A phenylalanine on a helix lay at the heart of the site, touched by all three loops of the starting nanobody. It belonged to the target, a DUF924 family protein from Lampropedia aestuarii. The structures and shifts in binding described here came from computation, not experiment.

The target sequence was: MPAQAQAMVDFWLAAGPEKWFSKDEQFDALLRESFWEAHFAAARREYDDWLQQPLSALALILLLDQYPRNSFRDTAHMFATDALALHYAHLALEAGLDQQVQAPLRLFFYLPLMHAENLPDQEHCVALCEKLQSNSLAFAIEHRDIIAQFGRFPHRNPQLLRTTTAQEQAYLDAGGFAG

The starting nanobody, numbered sequentially along its chain, was: QVQLQESGGGLVQAGGSLRLSCAASGSTGRIIFMGWYRQAPGKEREFVAGITDRRRAAYADSVKGRFTISRDNAKNTVYLQMNSLKPEDTAVYYCAVDTDENGYGEGGPFDGNDYWGQGTQVTVSS

Here is the predicted structure of the unmutated complex.
């Protein structure tokens, strides 16, 4: 496995669920600083060969889906590599790589699908999360329902300079999903 | 710091029903997920049912059609109505809760729960 991929996996595993599932400014800063070059190398597609192994494929997806969300909060860049992450997630899933990692890590192969603004990927994510037998299934269903209703995530509109429709604003004002 | 209090467990004959409740108290903030897991002796803990604060419910295949989850957001309480109980439903049932203390959502926490209850025994006799 490539040394940089190993470093990303080791960093992510050492952080554990406590850091994966919380906003932590010190963790975000350390992640941003440690993997800055790797994120942009991944964005330039310099790491396509990381798809050859389950853990290096996971590292590639983490660099494109999770890293920007921790490192570029409240900016358009937090979503900028979502399409590439989704493409790599599809390739990894077609190769069965998610089944070759320990159970807590499998979710991270599915999050690019949960983040996708199209219904087929959302439905695929729900089906995959049914097999996890965890709280992720309820969230997958919620994300799918938003896309079924609006075709996109309304809470992202400010960061992406998308005009919010009256229906989307009513949803958000009624306590809709805000990210 | 969130405290969870489960209730409603007990002994019931096969085919019977039970209703579990779990109330969350303390510094809860916004509770984005409430759910139930169970663990039978010698087995791994498994997901049973969960519900988001927008009432999107999910169920394990083994309980679909028999169990119904609901929540009362004003009381921070989740309920599990368990009907048509089978001996294989015998387990300790645990309540679990996730909070939006850290602004989840876009890379947010799925898999794993912030707070866990002490568990309540459900025993289904034949």
């Amino acid at each position: 496995m490539p040394a940089q991929a190993q470093a990303m996996v080791d960093f992510w595993l050492a952080a554990g669920p406590e850091k994966w599932f919380s906003k932590d400014e010190q963790f975000d800063a350390l992640l941003r600083e440690s993997f800055w070059e790797a994120h942009f190398a991944a964005a330039r597609r310099e790491y396509d060969d990381w798809l050859q192994q389950p853990l290096s494929a996971l590292a590639l997806i983490l660099l494109l889906d999770q890293y920007p969300r921790n490192s570029f909060r409240d900016t358009a860049h937090m979503f900028a590599t979502d399409a590439l992450a989704l493409h790599y997630a599809h390739l990894a899933l077609e190769a069965g790589l998610d089944q070759q990692v320990q159970a807590p890590l499998r979710l991270f192969f599915y999050l690019p699908l949960m983040h996708a603004e199209n219904l087929p990927d959302q439905e695929h994510c729900v089906a995959l999360c049914e097999k996890l037998q965890s709280n992720s299934l309820a969230f997958a269903i919620e994300h799918r329902d938003i896309i079924a209703q609006f075709g996109r995530f309304p809470h992202r509109n400010p960061q992406l300079l998308r005009t919010t429709t009256a229906q989307e604003q009513a949803y958000l004002d009624a306590g809709g999903f805000a990210g | 710091q969130v405290q969870l209090q489960e209730s409603g467990g007990g002994l019931v004959q096969a085919g019977g029903s039970l209703r579990l409740s779990c109330a969350a108290s303390g510094s809860t903030g916004r509770i984005i997920f409430m759910g139930w897991y169970r663990q039978a002796p010698g087995k791994e803990r498994e997901f049973v049912a969960g519900i988001t604060d927008r009432r999107r419910a999910a169920y394990a295949d083994s309980v679909k059609g028999r169990f119904t989850i609901s929540r009362d957001n004003a009381k921070n309480t989740v309920y599990l109505q368990m009907n048509s109980l089978k001996p294989e439903d015998t387990a300790v049932y645990y309540c679990a809760v996730d909070t939006d203390e850290n602004g989840y959502g876009e890379g947010g926490p799925f898999d794993g729960n912030d707070y866990w209850g002490q568990g309540t025994q459900v025993t289904v006799s034949s």

The nanobody's CDR1 and CDR2 gathered around target Asn135, Ala138, Phe139 and Glu142, while Glu106 in CDR3 formed salt bridges with target Arg69 and Arg156. Each candidate carried several replacements in the nanobody and was compared with the baseline, the best design up to then.

There was reason to expect that Arg56Met, Tyr104Phe, Pro109His and Asn113Leu together made binding far weaker. Methionine could not reproduce the salt bridge from CDR2's Arg56 to target Asp145, but no reliable pose emerged, leaving the cause unclear.

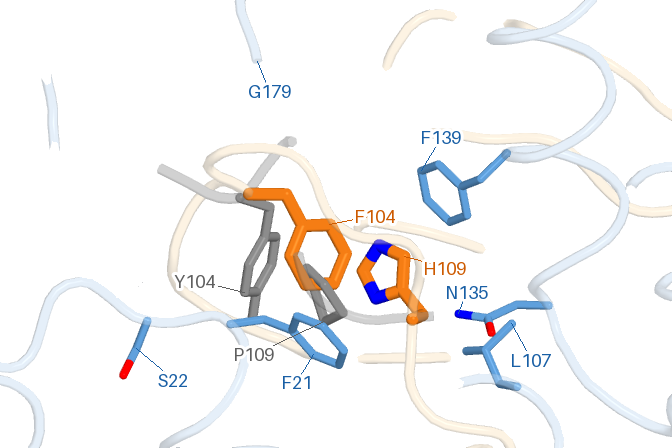
Tyr104Phe and Pro109His near target Phe21 and Phe139, with old side chains gray, new ones orange and target residues blue. In every panel, a dashed line is a polar contact in that particular model; a bond that most other predictions lack is treated as absent in the text.

For the Arg30Lys, Gly50Pro, Arg56Phe and Tyr104Phe variant, predicted binding strength shrank. Phe104 preserved the contact with target Phe21, but Phe56 lay against target Asp145 with no charge to offer. Nearby, the nanobody's Thr52 stopped packing against target Glu142. The starting design remained the baseline.

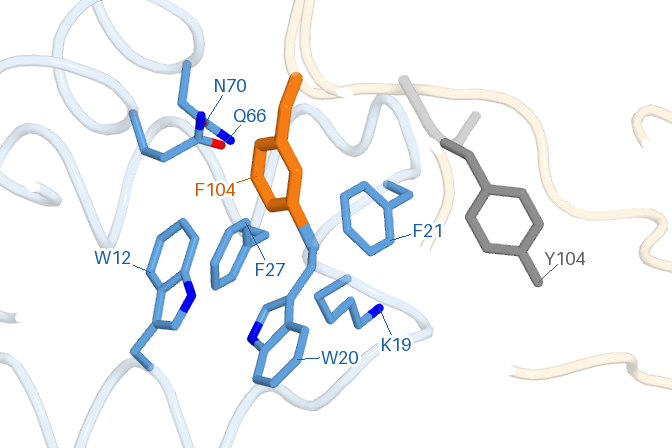
Tyr104Phe near target Trp20 and Phe21, with the old binder superimposed on the new pose.

The prediction for Thr52Ser, Asp98Ser, Gly105Asn and Phe110Tyr was a large loss. Lacking threonine's methyl group, Ser52 no longer rested on target Ala138 and Phe139, while Ser98 gave up the hydrogen bond to target Asn135. These losses apparently outweighed the contacts that Asn105 and Tyr110 made with target Phe21.

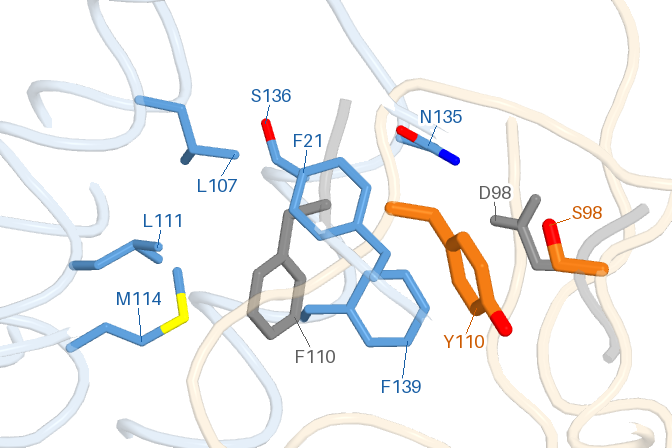
Phe110Tyr and Asp98Ser near target Phe21, Asn135 and Phe139.

Gly107Ala, Phe110Leu and Asp111Ser, all in CDR3, were expected to strengthen binding. Where Phe110 had leaned on target Phe139, leucine also reached target Phe21, Leu107, Met114 and Ser136. Ser111 traded a hydrogen bond to target Ser134 for packing against target Pro17 and Phe21. Branched leucine may have fitted this largely nonpolar patch better than a flat ring, though its share was not isolated. This candidate became the baseline.

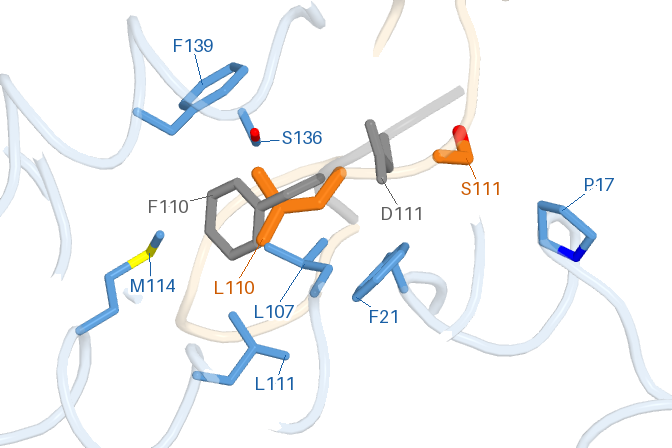
Phe110Leu and Asp111Ser among target Pro17, Phe21, Leu107, Met114 and Phe139.

For the Thr52Arg, Asp98Leu, Ala107His and Ser111Thr variant, computed binding strength fell steeply. His107 found hydrogen bonds to target Gln66 and Asn70, but the pose shifted. Arg52 paired with target Glu142 while the nanobody's Arg54 lost that partner, and Leu98 could not hydrogen-bond to target Asn135.

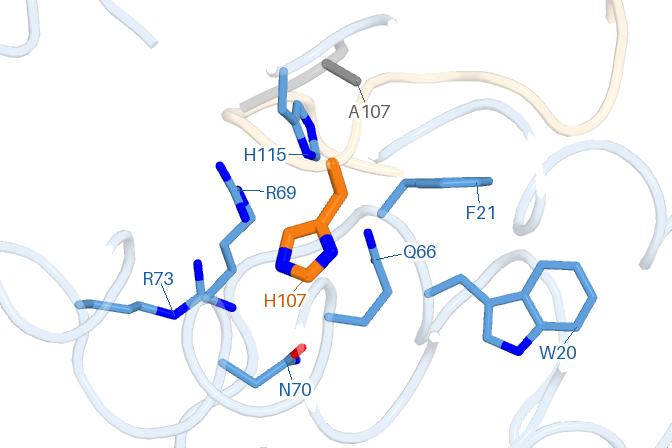
Ala107His near target Phe21, Gln66, Arg69 and Asn70.

The predicted result of Tyr59Asn, Glu106Ser and Asn113Tyr was a large loss. No dependable pose was obtained. Short, neutral serine could not sustain Glu106's salt bridges to target Arg69 and Arg156, a plausible cause, since the other two positions had only grazed the target.

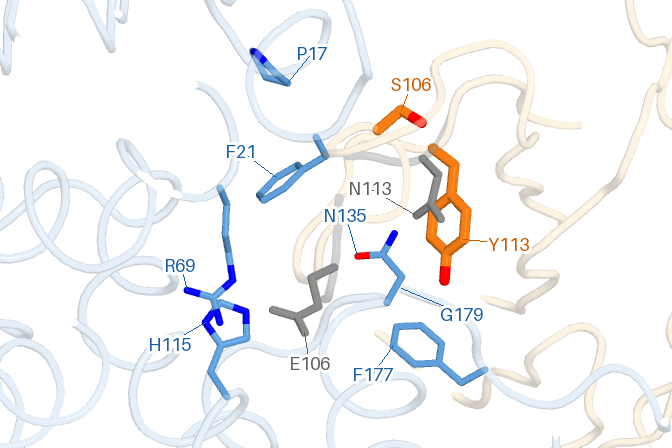
Glu106Ser and Asn113Tyr near target Arg69, His115 and Asn135, with the variant placed on the earlier pose.

There was reason to expect that Phe33His, Arg56Ser, Asp100Arg and Tyr104Phe made binding stronger. His33 in CDR1 kept its packing on target Asn135 and Phe139. Ser56 exchanged the salt bridge to target Asp145 for a hydrogen bond to the backbone of target Glu142. Phe104 settled against target Phe139 and Phe177, where tyrosine had had little firm contact. That aromatic packing may have helped, although the same replacement had appeared in weaker candidates. All four were carried into the new baseline.

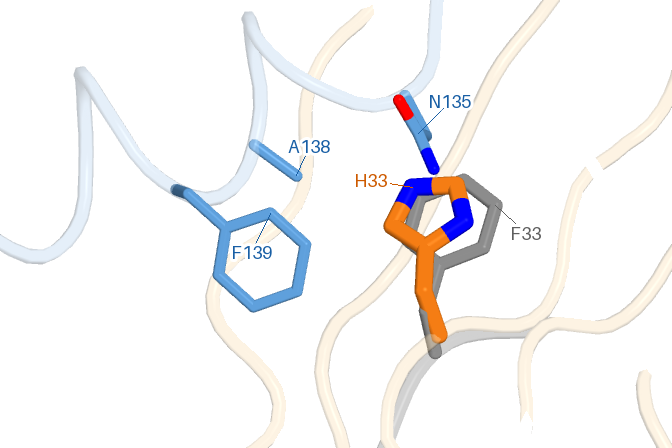
Phe33His beside target Asn135, Ala138 and Phe139.

With His33Phe, Ala58Arg and Gly108Tyr, predicted binding strength dropped sharply. The pose was too uncertain to read. Ala58 had sat against target Leu137 and Ala138, and Gly108 near target Phe21, Leu111 and His115, so crowding at either position was possible.

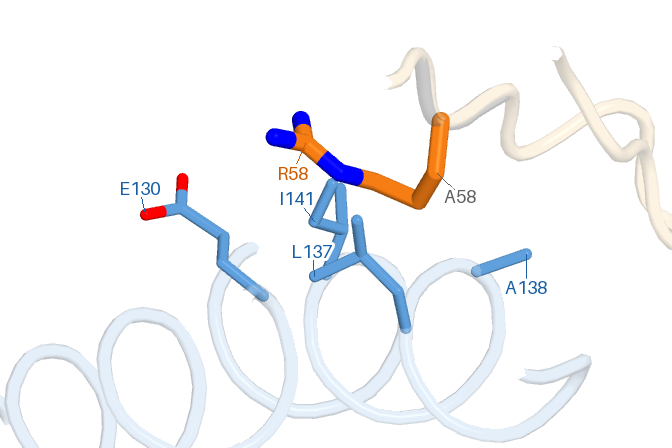
Ala58Arg near target Leu137 and Ala138, with the variant placed on the earlier pose.

The computed verdict on Ser56Ile, Gly103Trp and Ala107Phe was a loss. Ile56 packed against target Ile141 and Glu142 but had no hydroxyl for the backbone hydrogen bond, and the nanobody's Thr52 also lost its bond to target Glu142. Despite its size, Phe107 lost alanine's contact with target Phe21.

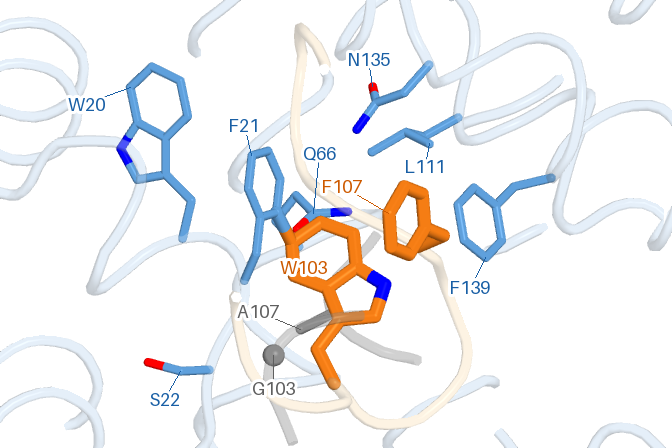
Ala107Phe and Gly103Trp near target Phe21 and Leu111, with the old binder superimposed on the new pose.

Ala58Arg, Asp98Val and Asp114Ile were expected to weaken binding. Arg58 formed salt bridges with target Glu123 and Glu130 but approached the like charge of target Arg144. Val98 replaced the hydrogen bond to target Asn135 with packing. The pose moved and the nanobody's His33 left target Asn135 and Phe139, suggesting that the new ion pairs did not repay the disruption.

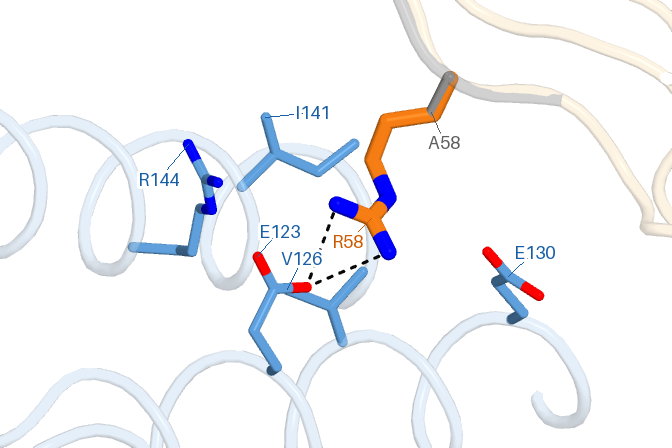
Ala58Arg among target Glu123, Glu130 and Arg144, with the old binder superimposed on the new pose.

For the His33Tyr, Ile51Met and Gly112His variant, predicted binding strength persisted. Tyr33 covered the same target residues as histidine and added Ala138, while His112 lost glycine's backbone hydrogen bond to target Asn135. These effects may have been small or offsetting, and the baseline stood.

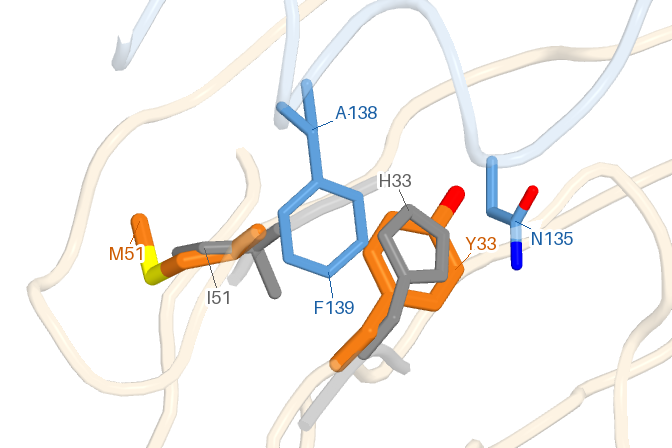
His33Tyr and Ile51Met near target Asn135, Ala138 and Phe139.

The prediction for Arg54Ile, Gly103Ser, Phe104Arg and Ser111Asn was little change. Ile54 still touched target Glu142 and Phe177 without a salt bridge, and Arg104 gave up the aromatic packing. New hydrogen bonds, from Ser103 to the backbone of target Ser22 and from Asn111 to target Ser134, perhaps compensated. None of the four was retained.

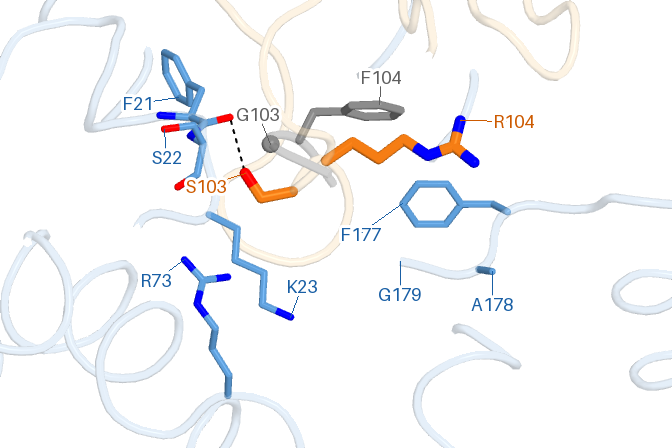
Phe104Arg and Gly103Ser near target Phe21, Ser22 and Phe177.

There was reason to expect that Thr52Ser, Gly103Phe and Gly108Phe made binding far weaker. Ser52 kept the hydrogen bond to target Glu142 but again lost the packing on target Ala138 and Phe139. Phe108 met target His143 and Phe177, away from glycine's former neighbors, hinting that the loop had rearranged to make room.

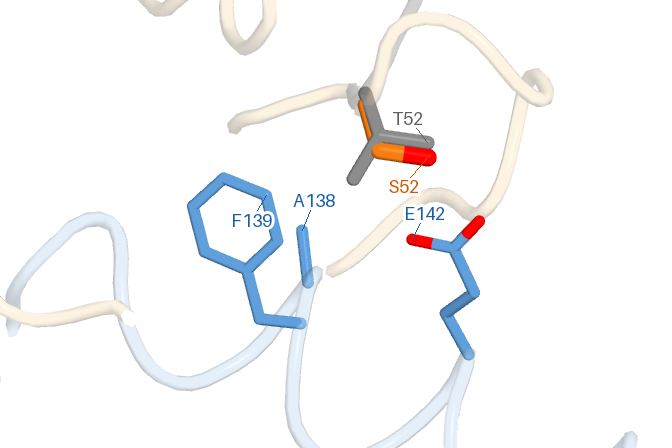
Thr52Ser beside target Ala138, Phe139 and Glu142.

For the His33Phe, Glu106Asp, Gly108Asn and Ser111Asp variant, modelled binding strength declined. Asp106 retained both salt bridges but, one methylene shorter, no longer packed against target Met78 and Phe79. The nanobody's Leu110 also lost its backbone bond to target Asn135. Reach may therefore have mattered at position 106 as well as charge.

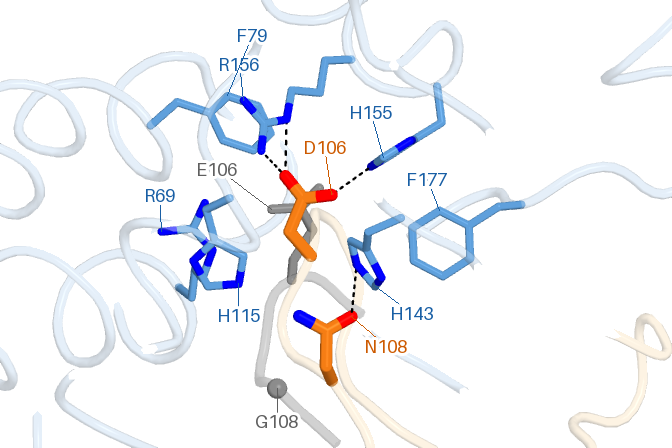
Glu106Asp and Gly108Asn near target Arg69, Phe79, His155 and Arg156.

The computed effect of Ile32Tyr, Gly103Trp, Gly105Ala and Ser111Pro was essentially no change. Trp103 reached target Ser22, Lys23 and Arg73, Ala105 met target Arg69 and Met78, and Pro111 packed against target Phe21, Pro104 and Leu107. Tyr32, however, loosened CDR1's hold on target Phe139. The added contacts brought no evident net benefit, and the baseline stayed.

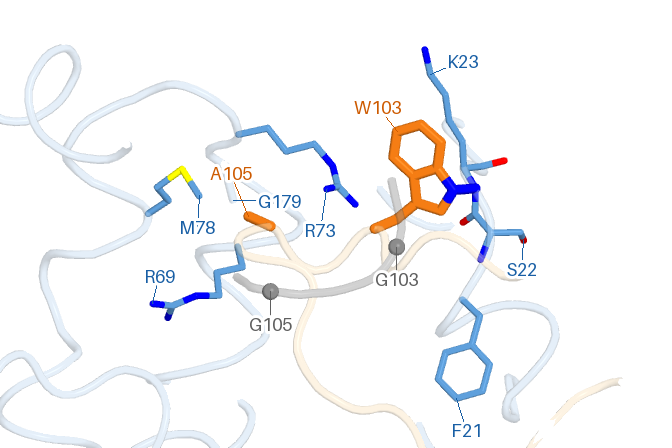
Gly103Trp and Gly105Ala near target Lys23, Arg69, Arg73 and Met78.

The best design overall combined Gly107Ala, Phe110Leu and Asp111Ser with Phe33His, Arg56Ser, Asp100Arg and Tyr104Phe. It was predicted to bind more strongly than the starting nanobody, with a confidently modelled interface.

Its sequence was: QVQLQESGGGLVQAGGSLRLSCAASGSTGRIIHMGWYRQAPGKEREFVAGITDRRSAAYADSVKGRFTISRDNAKNTVYLQMNSLKPEDTAVYYCAVDTRENGFGEAGPLSGNDYWGQGTQVTVSS

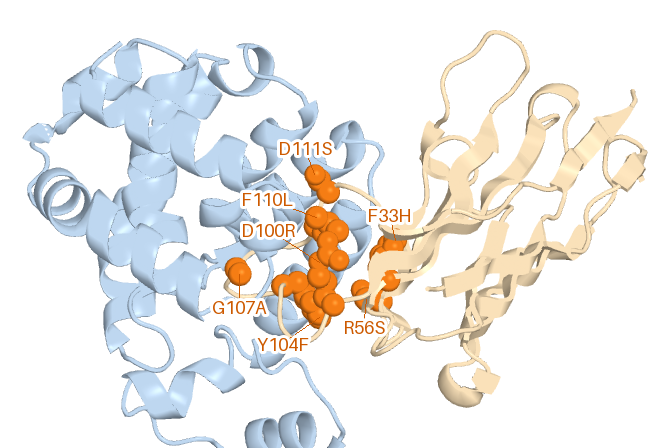
The final complex, with the target pale blue, the binder pale orange and side chains differing from the start as orange spheres.

The predictions favored a binder with glutamate at 106, long enough to pack against target Met78 and Phe79 while pairing with target Arg69 and Arg156. They favored threonine at 52 against target Ala138, Phe139 and Glu142, a small hydroxyl side chain at 56, and aspartate at 98 to bond with target Asn135. Over the nonpolar patch, compact residues did best: Ala107 and Leu110 on target Phe21, and Pro109, which in the final pose lay against target Leu107, Leu111 and Met114. Position 33 accepted histidine or tyrosine, and positions 54, 103, 104 and 111 allowed some variety.

Because replacements always came in groups, these preferences remained inferences. The predictions argued against shortening residue 106, trimming or enlarging 52, removing the carboxylate at 98, placing arginine at 58, and adding bulk at 107 or 108.